Nanobody edits against an archaeal ubiquitin-like domain-containing protein

Target, a ubiquitin-like domain-containing protein from Archaea: MTEFNIVIIQTTSGKEITMAVEPEFTIQSVLEVLMENLQLKDRFILSTEDNKILEPTLTIQDAGLTEGAKLLLIPDPTGGSA

Starting nanobody, numbered sequentially along the chain: QVQLQESGGGLVQAGDSLRLSCTTSGSISSFEVMGWFRQAPGEEREFGASIDSGGSTKYADSVKGRFTISRDNAKNTVYLQMNSLKAEDTAVYYCAARRTRYIIDPDNFSYWGQGTQVTVSS

The predicted pose of the binder on its target:
Amino acid sequence: MTEFNIVIIQTTSGKEITMAVEPEFTIQSVLEVLMENLQLKDRFILSTEDNKILEPTLTIQDAGLTEGAKLLLIPDPTGGSA
Amino acid sequence: QVQLQESGGGLVQAGDSLRLSCTTSGSISSFEVMGWFRQAPGEEREFGASIDSGGSTKYADSVKGRFTISRDNAKNTVYLQMNSLKAEDTAVYYCAARRTRYIIDPDNFSYWGQGTQVTVSS
């Protein structure tokens, strides 16, 4: 059984969201689920509680996240334009 | 834009049956979970029933055994069959949907209908 729960703190509202994740999920996949579920229009990033930004290409396992990890969902200050 | 449209509400007598329908403007198969909530006057909205894409159902204790949720993917519709209705079932009934199974909070749904009134007289 590899699925476990993490907690996402939506910094714009203070809302806490519990997600089931697997070690092989990418941070980008987690962001896509959150943005669709919360119907977010702008780009967002995930960081740890100590403000370490998680690169979208990392997996949950690469980022060292385990059961009950708390991540911050933060608006991307760059806006995401290329 | 996805829209949910409830229908089938109305005034019935205690002991009667009623079937609610919720039709989606897009393909229902794009939703992992659909459900029904209800809100009586002056009360908080409460969970009634849900069904996932695999057909697994959940029910609130207050309706278990009397209500049945089902889905018809060909018609993009979810149904709530309500049997043995009681005055306590009087409420506005809301259809709700979520696209992902990975958000696991029980009351975190993204899409909501406008509600349909069900009134059960004694």

All structures and binding effects described here were predicted by computation, and none was measured.

Round 1. I103V+Y111Q changed two residues in the binder's CDR3 loop. Ile103 had packed against target Ile17, Met19, Val33 and Asn37, and Tyr111 had hydrogen-bonded to target Glu36. The pair was predicted to diminish binding, and the starting sequence remained the working design. The variant could not be placed reliably, so lost reach at either position was only a possible cause.

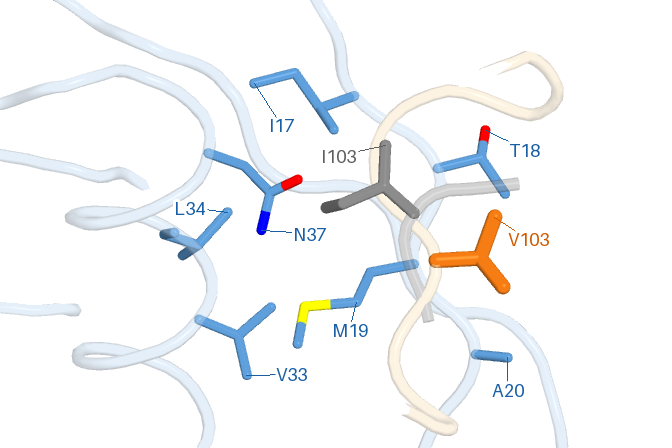
I103V near target Ile17, Met19 and Val33, with the old side chain gray, the new one orange and target residues blue. Dashes in these pictures mark polar contacts in a single prediction; the text counts only contacts that most of the models share.

Round 2. R99K+I104V+N108S also lay in CDR3. Arg99 had grazed target Glu36, Ile104 had packed on target Thr18 and hydrogen-bonded with it backbone to backbone, and Asn108 had hydrogen-bonded to target Asn37. The set was computed to be unfavorable and was dropped. With no dependable binding geometry, the three edits could not be told apart.

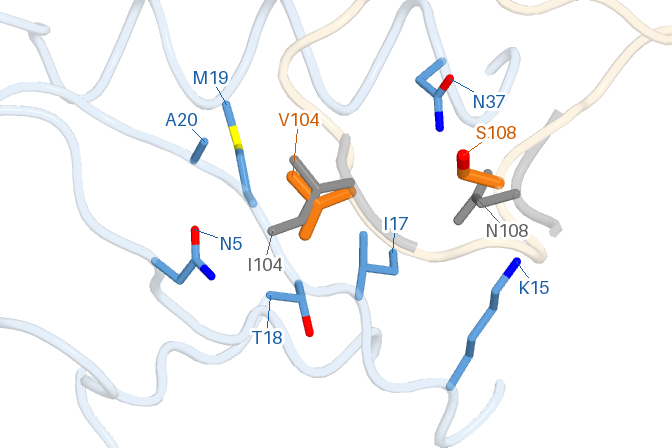
I104V and N108S with target Thr18, Met19 and Asn37.

Round 3. R99K+Y102F+D105W paired the same lysine with two aromatic replacements. Tyr102 had rested on target Met19, Ala20 and Phe25, with a backbone hydrogen bond to Ala20. Asp105 had packed and hydrogen-bonded at target Thr18. The combination was predicted to be damaging and was discarded. Its placement was uncertain, though bulky tryptophan might have suited that polar strand contact poorly.

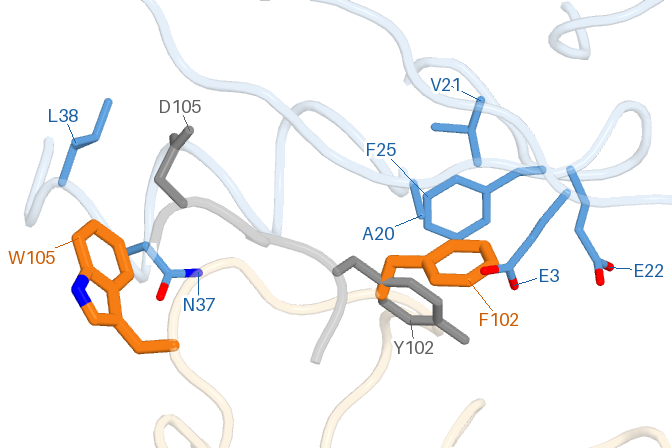
Y102F and D105W with target Ala20, Phe25 and Asn37.

Round 4. Y102F+S110E removed the hydroxyl from the ring beside target Phe25 and replaced Ser110, which had hydrogen-bonded to target Asn37, including its backbone. Predicted binding diminished, so the working design stood. No trustworthy complex emerged. One possibility was that glutamate sat badly near the acidic target Glu36.

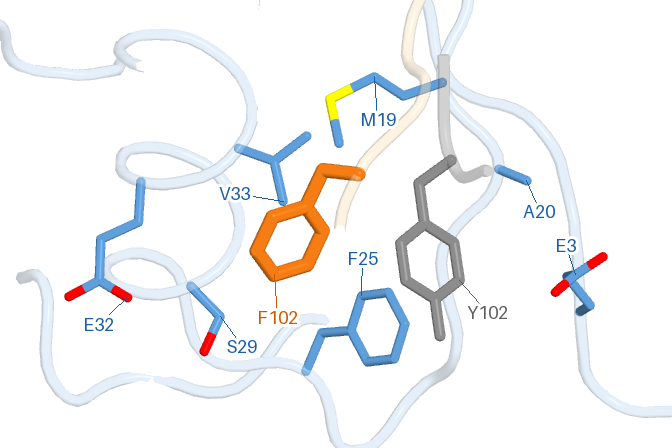
Y102F, overlaid on the earlier pose, with target Met19, Ala20 and Phe25.

Round 5. I103N+I104T+D105E altered the stretch running along target Ile17, Thr18 and Met19. These edits were computed to be unfavorable and were not kept. The pose was unresolved, but two polar replacements for isoleucine plausibly weakened the nonpolar packing.

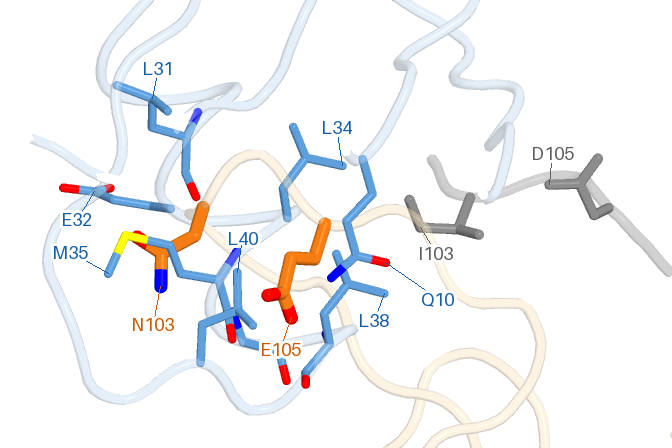
I103N and D105E, overlaid on the earlier pose, with target Leu34, Met35 and Leu38.

Round 6. R99H+Y102L+S110D changed the binder residues beside target Glu36, Phe25 and Asn37, respectively. The prediction was for diminished binding, and the starting design stayed. No reliable contacts could be assigned. Losing the aromatic ring at 102 and again adding an acid at 110 were both candidate explanations.

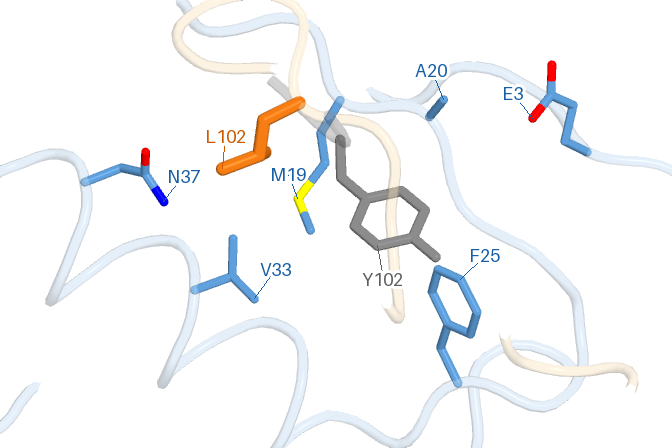
Y102L with target Met19, Ala20 and Phe25.

Round 7. D105N+Y111R neutralized the aspartate at target Thr18 and put a positive charge in place of the tyrosine bonded to target Glu36. The pair was predicted to be damaging and was set aside. Arginine can pair with glutamate, but the complex was too uncertain to show such a bridge or explain the loss.

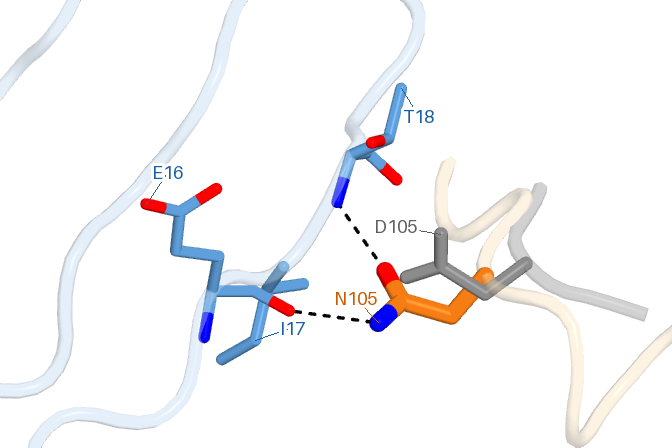
D105N with target Glu16, Ile17 and Thr18.

Round 8. Y102F+S110P again trimmed the tyrosine over target Met19, Ala20 and Phe25, this time with proline replacing the serine bonded to target Asn37. The pair was predicted to boost binding and became the working design. Phe102 kept its contacts with Ala20 and Phe25, while Pro110 packed against target Asn37 and Gln39. Binder Ile104 gained packing on Met19 and Ala20, and Asp105 lost one hydrogen bond to Thr18. Only position 110 differed from round 4, so proline was favored over glutamate there, perhaps because it stiffened the loop while supplying a compact packing surface.

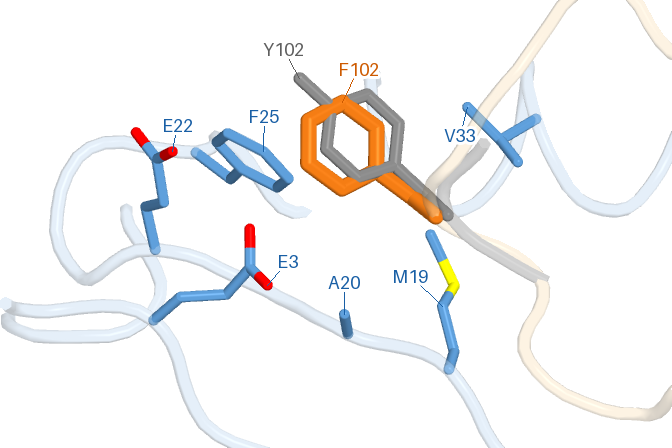
Y102F with target Met19, Ala20 and Phe25.

Round 9. R101K+D105S+Y111S shortened three polar side chains. Arg101 had formed salt bridges with target Glu3 and Glu22, Asp105 had bonded to the target Thr18 backbone, and Tyr111 had reached target Glu36. This set was computed to be strongly unfavorable and was rejected. No credible pose remained. Several anchors may have weakened together, even though lysine preserved the charge at 101.

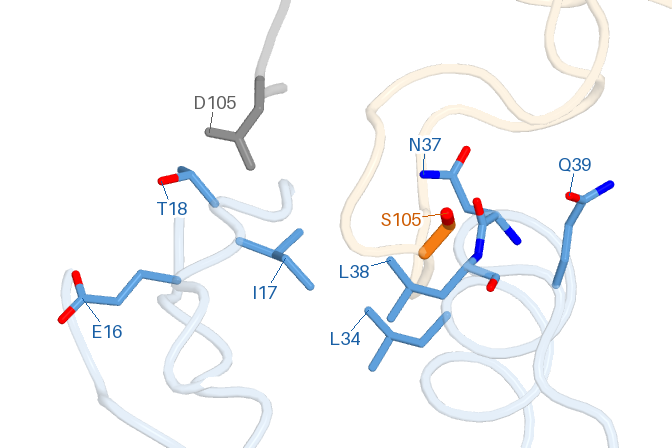
D105S, overlaid on the earlier pose, with target Glu16, Ile17 and Thr18.

Round 10. I28L+F102Y+I104K combined a CDR1 edit with two in CDR3. Ile28 had no steady target contact, Phe102 had lain on target Ala20 and Phe25, and Ile104 had packed along target Thr18, Met19 and Ala20. Together they were predicted to be advantageous, and all three were carried forward. Tyr102 regained Met19, and Leu28 still made no lasting contact. Lys104 kept the backbone bond to Thr18, packed on Thr18 and Ala20, and formed a salt bridge with target Glu3. Its long chain and charged tip seemed suited to a strand beside an acidic patch, although its contribution was not isolated.

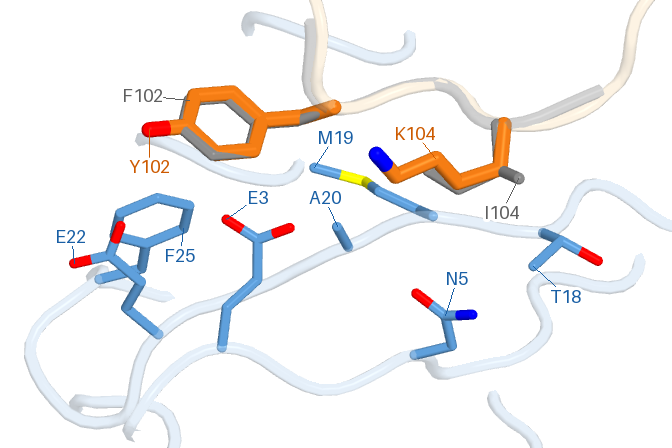
F102Y and I104K with target Glu3, Thr18, Ala20 and Phe25.

Round 11. R99Y+F109M replaced Arg99, which by then packed and formed a salt bridge with target Glu36, and Phe109, which only brushed target Asn37. The pair was predicted to diminish binding, leaving the working design unchanged. Tyr99 made only marginal contact with Glu36, and Met109 had no steady partner. The lost bridge might have mattered, but so might the loss of a ring supporting the loop.

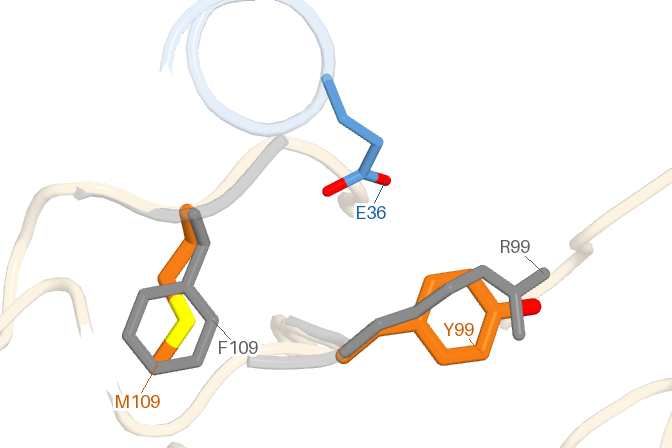
R99Y and F109M with target Glu36.

Round 12. Y102K+N108Y+P110K replaced the ring on target Met19, Ala20 and Phe25, the amide bonded to target Asn37, and the proline against Asn37 and Gln39. The set was predicted to be severely damaging and was abandoned. The binder had no convincing placement. Two flexible, charged lysines probably substituted poorly for packed rings, and the larger residue at 108 may have added crowding.

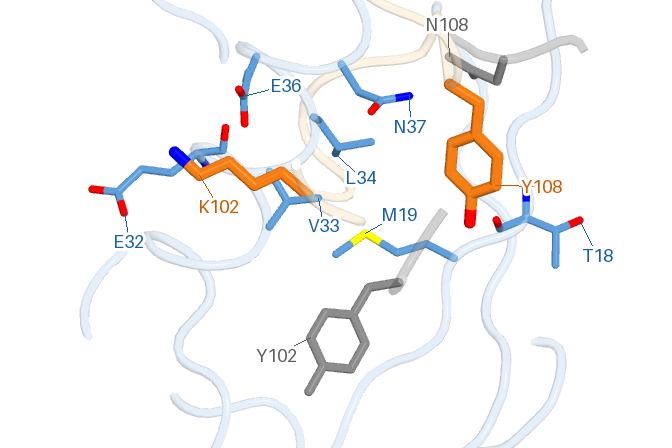
Y102K and N108Y, overlaid on the earlier pose, with target Met19, Val33 and Asn37.

Round 13. S53R+N108V changed Ser53 in CDR2, which had no persistent target contact, and Asn108, still hydrogen-bonded to target Asn37. The result was computed to be favorable and became the working design. Val108 packed against Asn37, and binder Tyr102 gained a hydrogen bond to target Glu22. Compact packing appeared able to replace the polar bond at 108. Arg53 made no steady contact, but an indirect effect on this acidic target could not be excluded.

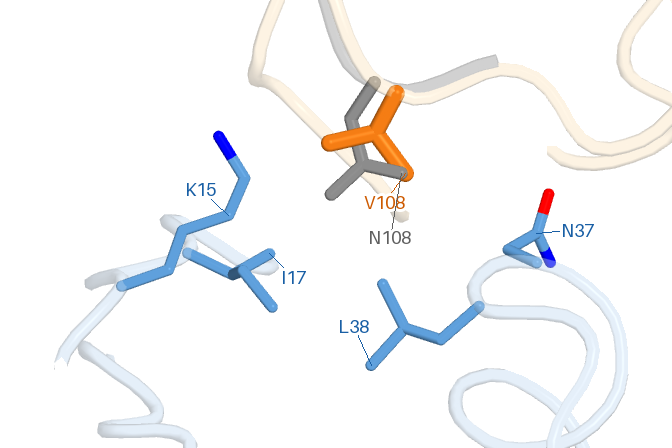
N108V with target Lys15, Ile17, Asn37 and Leu38.

Round 14. V33L+K58E+R99H changed binder Val33 in CDR1 and Lys58 in CDR2, neither in steady contact with the target, and Arg99, which again only skimmed target Glu36. Binding was predicted to receive a boost, and all three edits entered the working design. Leu33 and Glu58 gained no steady partners, His99 only grazed Glu36, and binder Arg98 lost its packing on target Asn37. The contacts did not explain the gain.

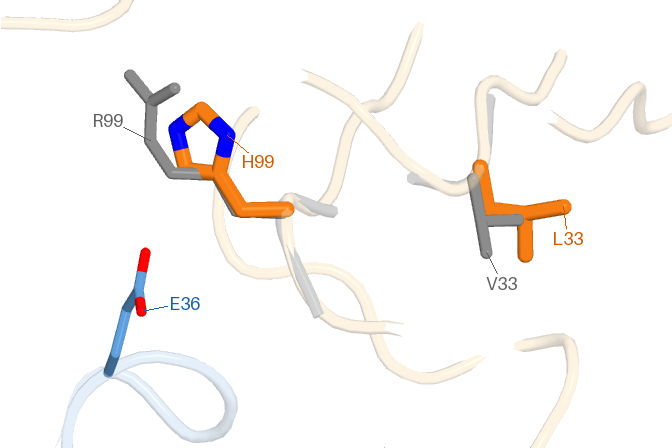
R99H and binder V33L with target Glu36.

Round 15. H99R+V108S restored arginine in place of the histidine grazing target Glu36 and replaced the valine packed on target Asn37. The pair was computed to be unfavorable and was not adopted. Yet Arg99 packed and formed a salt bridge with Glu36, Ser108 hydrogen-bonded to Asn37, and binder Thr100 gained packing on target Val33. Exposed polar bonds compete with water, so these may have been worth less than the valine's packing, a reading consistent with round 13.

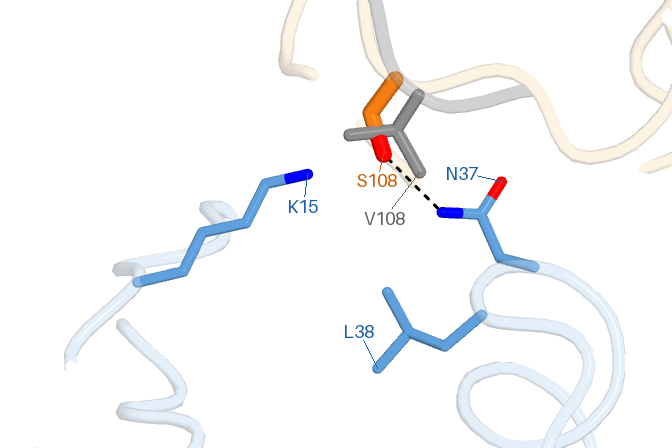
V108S with target Lys15, Asn37 and Leu38.

Round 16. Y102I+Y111L replaced two tyrosines with aliphatic residues. Tyr102 had packed on target Ala20 and Phe25 and hydrogen-bonded to Ala20 and Glu22, while Tyr111 had both packed against and hydrogen-bonded to target Glu36. The edits were predicted to diminish binding sharply and were discarded. No reliable pose was found, plausibly because both sites lost a broad ring and a hydroxyl.

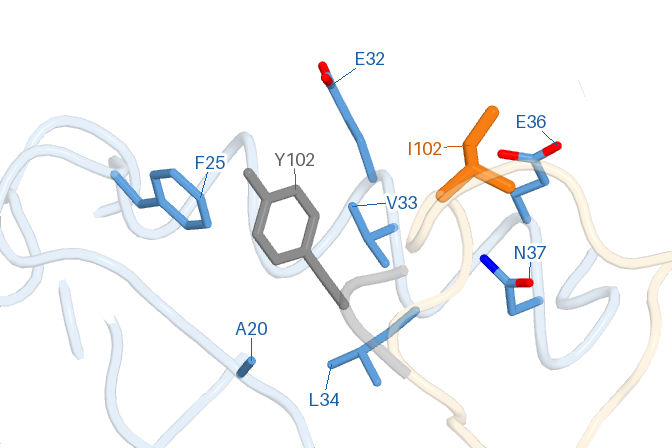
Y102I, overlaid on the earlier pose, with target Ala20, Phe25 and Val33.

The best design overall came from round 14 and carried I28L+V33L+S53R+K58E+R99H+I104K+N108V+S110P. It had a confidently modelled interface and was predicted to bind far better than the start.

Final sequence: QVQLQESGGGLVQAGDSLRLSCTTSGSLSSFELMGWFRQAPGEEREFGASIDRGGSTEYADSVKGRFTISRDNAKNTVYLQMNSLKAEDTAVYYCAARHTRYIKDPDVFPYWGQGTQVTVSS

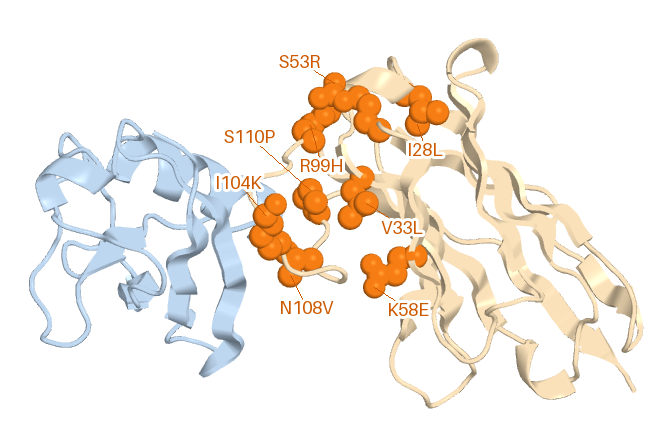
The final complex, with the target pale blue, the binder pale orange and side chains that differ from the start as orange spheres.

The predictions favored a CDR3 spanning the target's strand at Ile17 to Ala20 and its helix at Val33 to Asn37. Along the strand, binder positions 102 and 104 supplied backbone hydrogen bonds. Position 102 favored an aromatic ring, tyrosine or phenylalanine, against Ala20 and Phe25, and Ile103 provided nonpolar packing between strand and helix. Lysine suited 104, although its bridge to Glu3 was absent from the final model. Arg101 paired with target Glu3 and Glu22, Asp105 bonded to the Thr18 backbone, and Tyr111 held Glu36. Around target Asn37, compact nonpolar residues were favored: valine at 108 and proline at 110.

The predictions argued against nonaromatic residues at 102, charged residues at 110, and replacing Arg101, Ile103, Asp105 or Tyr111, with the caution that every such edit was tested alongside others. Extra salt bridges and hydrogen bonds did not by themselves ensure better predicted binding.